Designing a minibinder for janus-A

The starting design was an 82-residue, three-helix minibinder against sex-regulated protein janus-A from Neoptera. All structures and effects on binding described here were computed, and none has been tested by experiment.

Target sequence: MFIKRILNNSFRNLSNLIKMSIDARLDAVPLVEIDSGIFKYVLIKVYGKEDSDGKESQKSIVRGFLRAEWHADIYEEVSTSIRALGLDCECLGGGRIEHKKNEKRIKVYGYSQGYGKADHEEAKKILLTKYRNYEIECSDEGY

Starting binder: QSPDDRQFEEGLELIVQENFPDSAELREQARQHYRKQRAAMKQLRRLRKAGASPEALAAQEAAVKQAMADRPEFYNRHARKR

Co-folded model of the target and the binder:
Amino acid sequence: MFIKRILNNSFRNLSNLIKMSIDARLDAVPLVEIDSGIFKYVLIKVYGKEDSDGKESQKSIVRGFLRAEWHADIYEEVSTSIRALGLDCECLGGGRIEHKKNEKRIKVYGYSQGYGKADHEEAKKILLTKYRNYEIECSDEGY
Amino acid sequence: QSPDDRQFEEGLELIVQENFPDSAELREQARQHYRKQRAAMKQLRRLRKAGASPEALAAQEAAVKQAMADRPEFYNRHARKR
């Protein structure tokens, strides 16, 4: 919780984050940042430190914004911020989220024409870390 | 095959069956476009990890953008309207 809150406010304090270890910076990346309403989302894998066997620490994150016209707008903005932290990432696909905040309901559905279909069940698992009391529905239908 | 690769292929099958239900040829063409896009993005990541020159990174970034831009034209010409 405190690491997630620090990162949400600390894009203005990038220099402090860069002083942290690579895996501490990975841990500080919030798992979920989404708006309310209906908007496009992307699922992103973020990579941390590579061990001697070539295996990398990693976690997946969910991002979706009302302001974004295209899935690429979301991924380009987020990936730029992630790489500024000295981390790498890749897009695992996209879709759309309907976030009815007043009803505590989320629907995850559709796909990205450019990035393909995200694993909506994985996105749901990640969303539940922030939206624990929500009813979250996944659908492979829609666009 | 990694779990990410399996998920990508499974999602791709859902997309192509939904958009091109009546043509195996168009489904295969769509698969090739999505796979080309993914391969280009994975190559960009490999170059970054290897510490490639700024020129090599810029060239691969342009290749990714081109592969992504080609998708809307193919989709609009052949896919069912949604």
């Amino acid at each position: 919780m405190f690491i997630k809150r620090i990162l949400n406010n600390s894009f203005r304090n990038l220099s402090n984050l860069i002083k942290m270890s690579i895996d501490a910076r990975l841990d500080a990346v919030p798992l979920v940042e989404i708006d309310s309403g209906i908007f496009k989302y992307v699922l992103i894998k973020v990579y941390g430190k590579e061990d001697s066997d070539g295996k990398e620490s990693q976690k997946s994150i969910v991002r979706g914004f009302l302001r974004a016209e295209w899935h690429a707008d979301i991924y380009e903005e987020v990936s730029t911020s992630i790489r500024a932290l000295g981390l790498d990432c890749e897009c695992l696909g996209g879709g759309r989220i309907e976030h009815k905040k007043n009803e505590k309901r989320i629907k995850v559905y559709g796909y990205s024409q450019g990035y393909g279909k995200a694993d909506h069940e994985e996105a749901k698992k990640i969303l539940l870390t922030k939206y624990r009391n929500y009813e979250i529905e996944c659908s492979d239908e829609g666009y | 095959q990694s779990p990410d690769d399996r998920q990508f292929e499974e999602g791709l099958e859902l997309i192509v069956q939904e958009n091109f239900p009546d043509s195996a040829e168009l489904r295969e063409q769509a698969r090739q476009h999505y796979r080309k896009q993914r391969a280009a993005m994975k190559q960009l990541r490999r170059l970054r990890k290897a510490g490639a020159s700024p020129e090599a990174l810029a060239a691969q970034e342009a290749a990714v953008k081109q592969a992504m831009a080609d998708r809307p034209e193919f989709y609009n010409r052949h896919a069912r309207k949604r």

All three binder helices met the target loop from Tyr111 to Asp119. Gln7, Leu14, Ile15 and Asn19 reached it from helix 1, Tyr34 and Met41 from helix 2, and Met68 and Tyr75 from helix 3. Elsewhere, the binder's Lys42, Arg45 and Lys49 formed salt bridges with acidic residues on the target's strands. Each candidate was made by mutating the best binder so far, called the template.

1. With Ile15 to Trp and Arg71 to His introduced, predicted affinity fell sharply. Ile15 had nestled against the target's Tyr111, Gly116 and Lys117, while Arg71 only grazed target Gln113. The candidate could not be placed reliably on the target. Tryptophan may have been too bulky for that spot, though the two mutations were not tested separately.

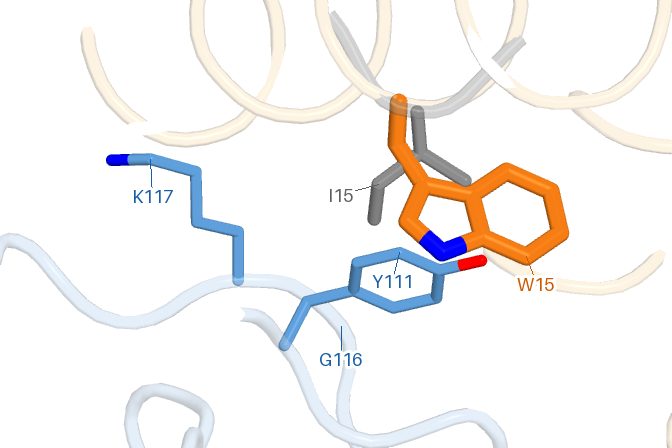
Ile15 to Trp, overlaid on the template's pose, with the old side chain in gray, the new one in orange and target Tyr111, Gly116 and Lys117 in blue. In every panel, a dashed line is a polar contact in that particular model; the text follows the consensus of the predictions, so the two can differ.

2. The candidate carrying Tyr34 to Leu, Met68 to Asn and Arg82 to Phe was predicted to bind far more weakly than the template. Tyr34 had hydrogen-bonded to the backbone of target Gln113, Met68 had covered target Gly114 and Tyr115, and Arg82 had hydrogen-bonded to target Tyr111 and Gly142. No dependable complex emerged. Leucine and phenylalanine side chains cannot make those bonds, and asparagine offers little nonpolar surface, so any of the three could have contributed.

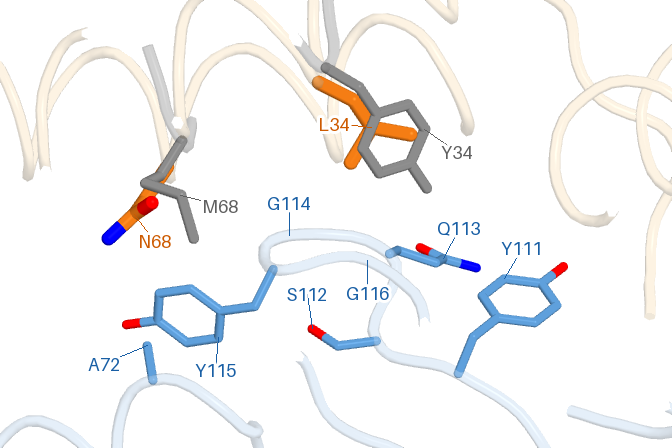
Tyr34 to Leu and Met68 to Asn beside the target loop from Tyr111 to Gly116.

3. Changing Tyr34 to Glu and Lys42 to Tyr seemed to hurt modelled binding badly, leaving the binder's position uncertain. Glutamate removed the ring that had rested on target Gln113 and Gly116, and tyrosine removed the charge that had paired with target Glu90. Helix 2 probably lost its hold in two places at once.

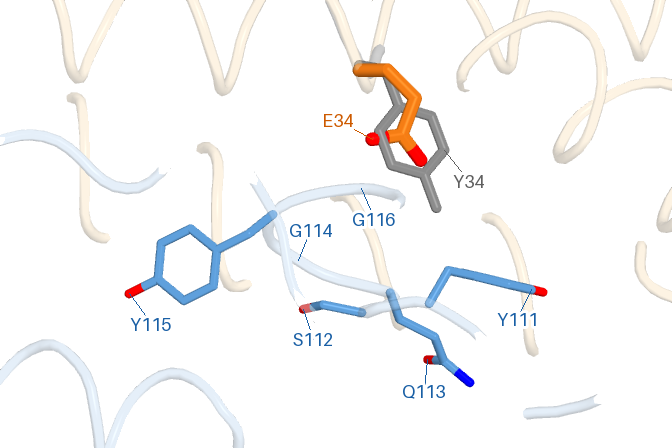
Tyr34 to Glu, overlaid on the template's pose, near target Gln113 and Gly116.

4. With Lys65 to Arg and Tyr75 to Leu, computed affinity dropped steeply, and no clear binding arrangement was found. Lys65 had made no lasting contact, whereas Tyr75 had leaned on target Gln113. Loss of the aromatic ring is the likelier cause, since a flat ring makes a good surface for a glutamine side chain.

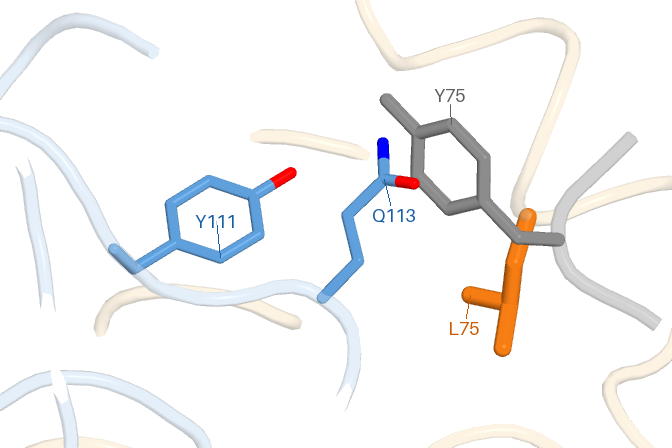
Tyr75 to Leu with target Tyr111 and Gln113.

5. Set against the template, the candidate with Asp4 to Tyr, Met68 to Asn and Arg71 to Gln was expected to bind far more weakly. Its placement was too uncertain to show new contacts. Tyrosine could not replace Asp4's salt bridge to target Lys45, and asparagine again put a short polar group where methionine had met target Gly114 and Tyr115. Either seems a larger loss than Arg71's faint contact.

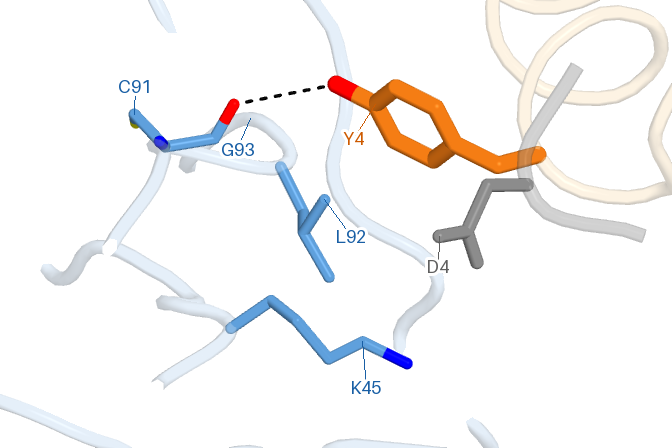
Asp4 to Tyr near target Lys45 and Leu92.

6. The Gln7 to Asn mutation seemed to help predicted binding, and this candidate became the template. The shorter amide stayed against target Asp119 and added a hydrogen bond to the backbone of target Lys117. Farther away, binder Arg48 gained a salt bridge to target Asp88 and binder Arg71 bonded to the backbone of target Gly114, while binder Arg82 lost its bond to target Tyr111 and its contact with target Tyr143. The gain may reflect this wider resettling as much as the local bond.

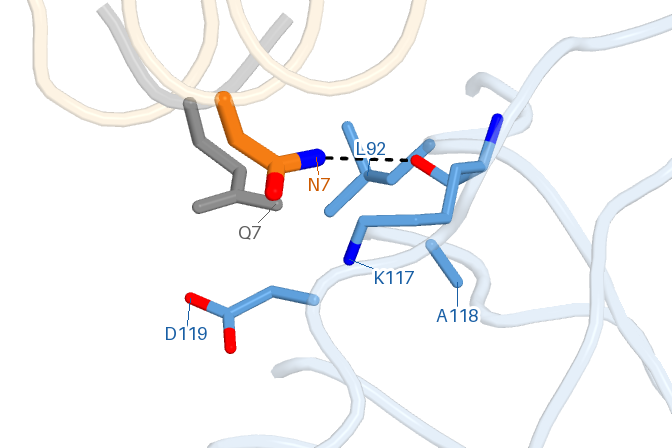
Gln7 to Asn with target Lys117, Ala118 and Asp119.

7. Once Ile15 to Val and Met68 to Leu were introduced, predicted affinity fell a long way. Leu68 still touched target Gly114 and Tyr115, but valine, one carbon smaller than isoleucine, kept target Tyr111 and lost target Gly116. The backbone bonds made by binder Asn7 and Arg71 also vanished, along with binder Arg48's salt bridge. Even conservative swaps could apparently unsettle the fit around this loop.

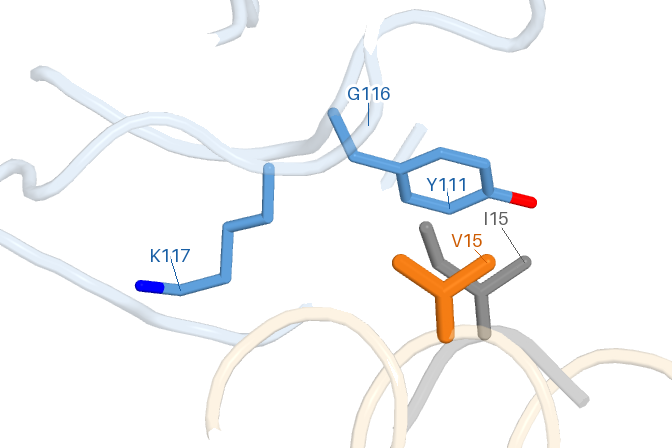
Ile15 to Val with target Tyr111, Gly116 and Lys117.

8. The candidate combining Leu14 to Glu, Gln29 to Arg and Met68 to Phe came out as a much weaker predicted binder than the template. Leu14 had lain against target Lys117 and Asp140. Glu14 traded that packing for a salt bridge to the lysine, and binder Asn7 and Arg48 lost their recently gained bonds. Phe68 kept methionine's partners, and position 29 stayed off the interface. A negative charge near target Asp140 is a plausible culprit.

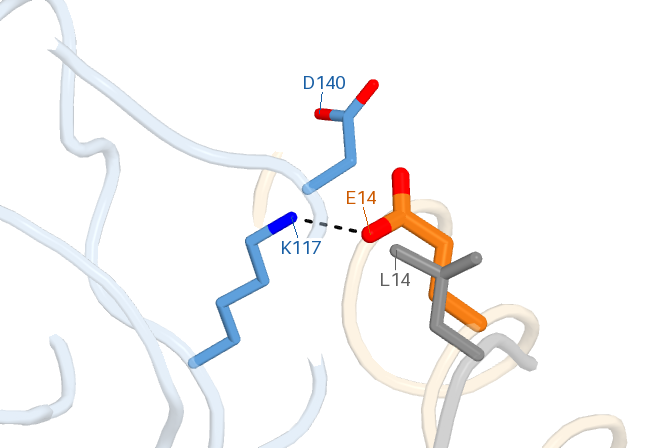
Leu14 to Glu with target Lys117 and Asp140.

9. Mutating Glu18 to Phe appeared to hurt computed binding. Glutamate had only brushed target Tyr111, and phenylalanine found no stable partner. Binder Tyr34 also stopped packing against target Gln113, and binder Arg48 lost its bridge to target Asp88, so the cost may have been indirect.

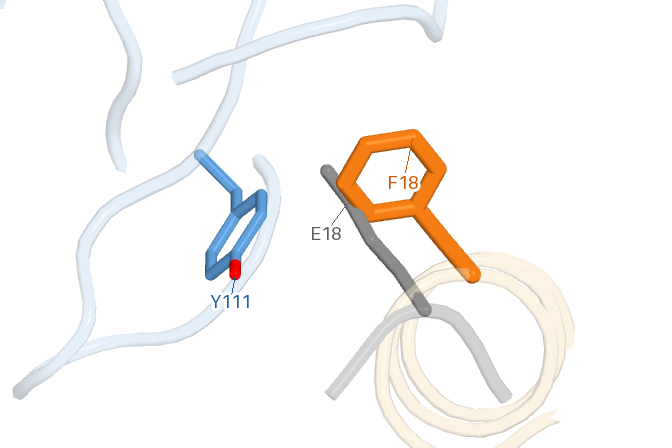
Glu18 to Phe beside target Tyr111.

10. With Gln1 to Met and Gln29 to Glu in place, predicted affinity held about steady, and the template was kept. Neither position engaged the target consistently before or after, which probably explains the tolerance.

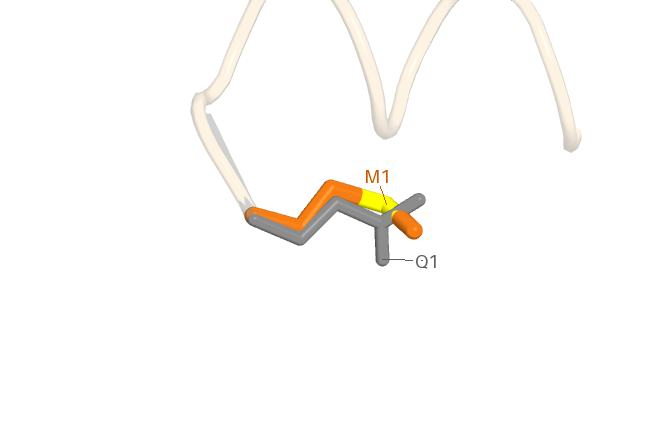
Gln1 to Met, with no target residue near enough to draw.

11. Compared with the template, the candidate with Lys42 to Arg and Tyr75 to Trp was predicted to bind more tightly, and both mutations were carried forward. Arg42 preserved the salt bridge to target Glu90. Tyr75 no longer made a steady contact in the template, and the larger tryptophan reached target Gln113. Binder Arg71 also shifted from target Gly114 to lie against that glutamine. Better coverage of the glutamine could explain the gain, although Arg42 may share the credit.

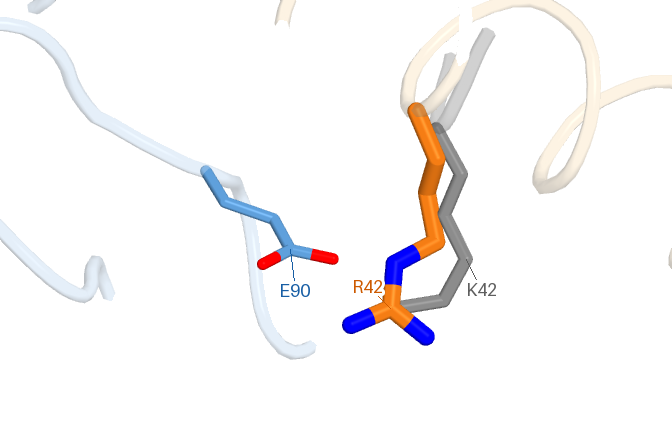
Lys42 to Arg with target Glu90.

12. Together, Lys36 to Arg, Met68 to Phe and Pro72 to Ala seemed to help modelled binding greatly, and all three entered the template. Met68 had by then been touching only target Tyr115, whereas Phe68 covered target Gly114 too. Binder Arg71 moved its hydrogen bond from the backbone of target Gln113 to the side chain. A flat ring suits the exposed backbone of a glycine, but Phe68 had also appeared in the much weaker candidate 8 and was never tested alone. Positions 36 and 72 made no lasting contacts, though replacing proline may have steadied helix 3.

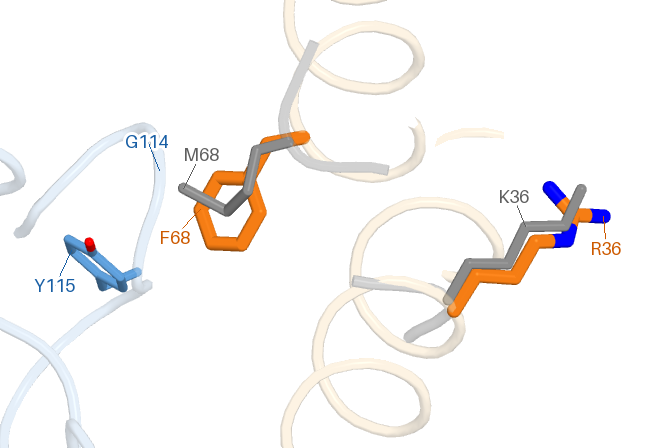
Met68 to Phe and Lys36 to Arg, shown with target Gly114 and Tyr115.

13. With the reversal of Asn7 to Gln, expected affinity hardly moved, so Asn7 stayed. Glutamine still met target Asp119 but gave up the bond to the backbone of target Lys117. Binder Asp4 slipped off target Leu92 toward the like-charged target Glu90. These contacts do not explain the tie, but it suggests that this template did not depend on the backbone bond.

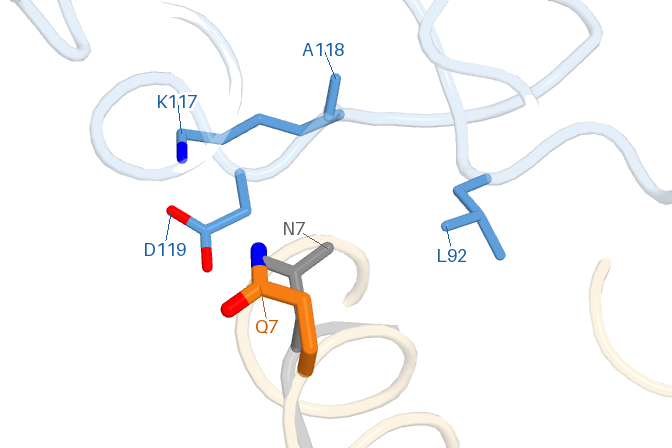
Asn7 to Gln with target Leu92, Lys117 and Asp119.

14. The Trp75 to Phe candidate and the template were predicted to bind about equally, and tryptophan was retained. Phenylalanine also rested on target Gln113, while binder Glu18 gained contact with target Tyr111. A single aromatic ring was apparently enough in this setting.

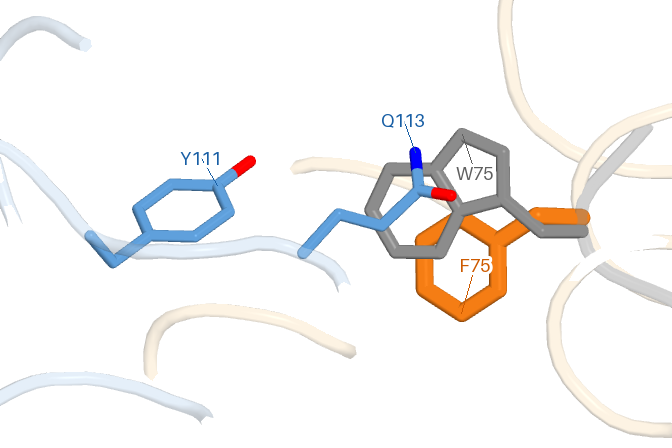
Trp75 to Phe with target Tyr111 and Gln113.

15. The Arg71 to Gln mutation seemed to do little to computed binding and was not kept. Arginine had both lain against and hydrogen-bonded to target Gln113, whereas glutamine bonded to its backbone. Binder Trp75 added a bond to the same residue, and binder Glu18 settled against target Tyr111, perhaps making up the difference.

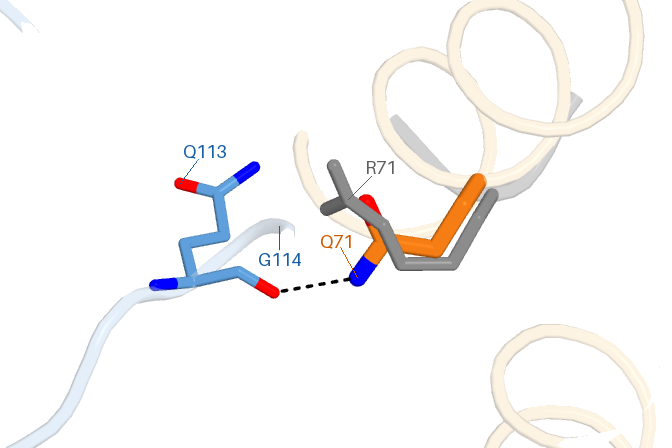
Arg71 to Gln with target Gln113 and Gly114.

16. With Ile15 to Thr, Arg45 to Lys and Arg82 to Ala introduced, predicted affinity plunged, and the binder had no trustworthy placement. Threonine put a smaller, polar group where isoleucine had met target Tyr111 and Gly116. Arg45 had lain on target Tyr47 while bridging target Glu56 and Asp88, a combination that lysine's compact charged tip may struggle to match. Arg82 had been only marginally in contact and probably mattered least.

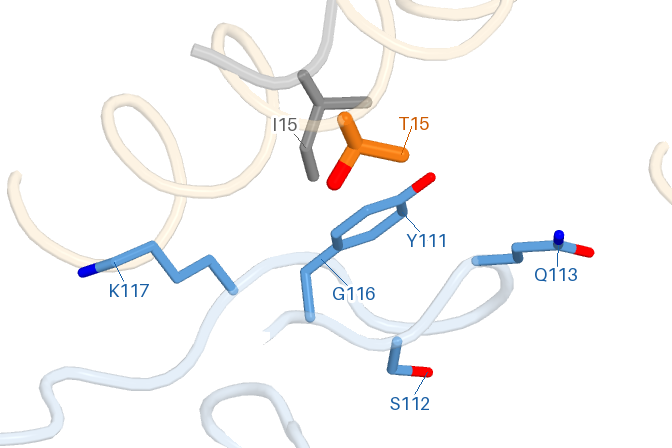
Ile15 to Thr near target Tyr111, Gly116 and Lys117.

17. The candidate with Leu44 to Ala and Ala63 to Leu roughly matched the template in predicted binding and was not adopted. Neither position held a contact with the target in either form. Binder Arg48 gained some packing against target Asp88, with no evident benefit.

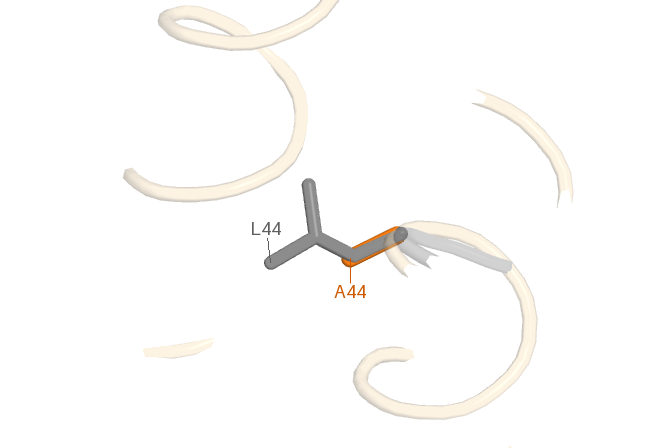
Leu44 to Ala, with no target residue close enough to show.

The best design overall was candidate 12, predicted to bind far better than the start and with a confidently modelled interface. It carried Gln7 to Asn, Lys36 to Arg, Lys42 to Arg, Met68 to Phe, Pro72 to Ala and Tyr75 to Trp.

Final binder: QSPDDRNFEEGLELIVQENFPDSAELREQARQHYRRQRAAMRQLRRLRKAGASPEALAAQEAAVKQAFADRAEFWNRHARKR

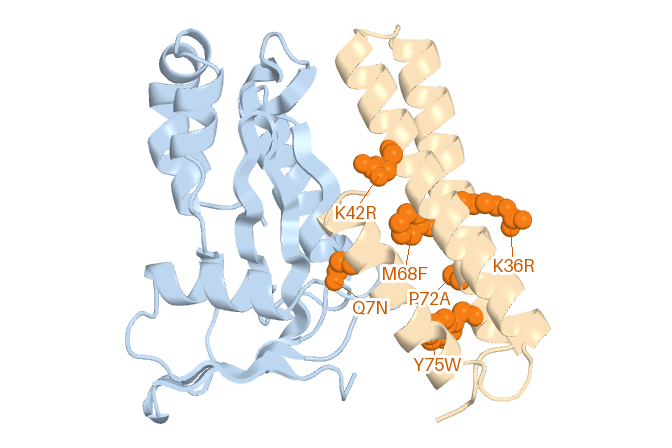
The final complex, with the target in pale blue, the binder in pale orange and side chains that differ from the start as orange spheres.

The predictions favored a binder that enclosed the target's Tyr111 to Asp119 loop with well-fitted nonpolar and aromatic side chains. On the binder, that meant Leu14 and Ile15, Met41 and Phe68 against target Tyr115, and tryptophan or phenylalanine at position 75 against target Gln113. Hydrogen bonds surrounded this packing: binder Asn7, Tyr34 and Gln37 reached the loop's backbone, and binder Glu18 and Asn19 reached target Tyr111. In the final design, positions 7 and 71 also accepted glutamine.

Along the target's strands, the favored designs supplied complementary charge. Binder Arg42, Arg45, Arg48 and Lys49 faced the target's acidic patch of Glu50, Glu56, Asp88 and Glu90, while binder Asp4 paired with target Lys45.

The predictions argued against phenylalanine at binder position 18. With less certainty, because the mutations came in groups, they also disfavored resizing Ile15 or making it polar, placing an acid at 14, removing the ring at 34 or 75, putting asparagine or leucine at 68, and disturbing the salt bridges at 4, 42 and 45.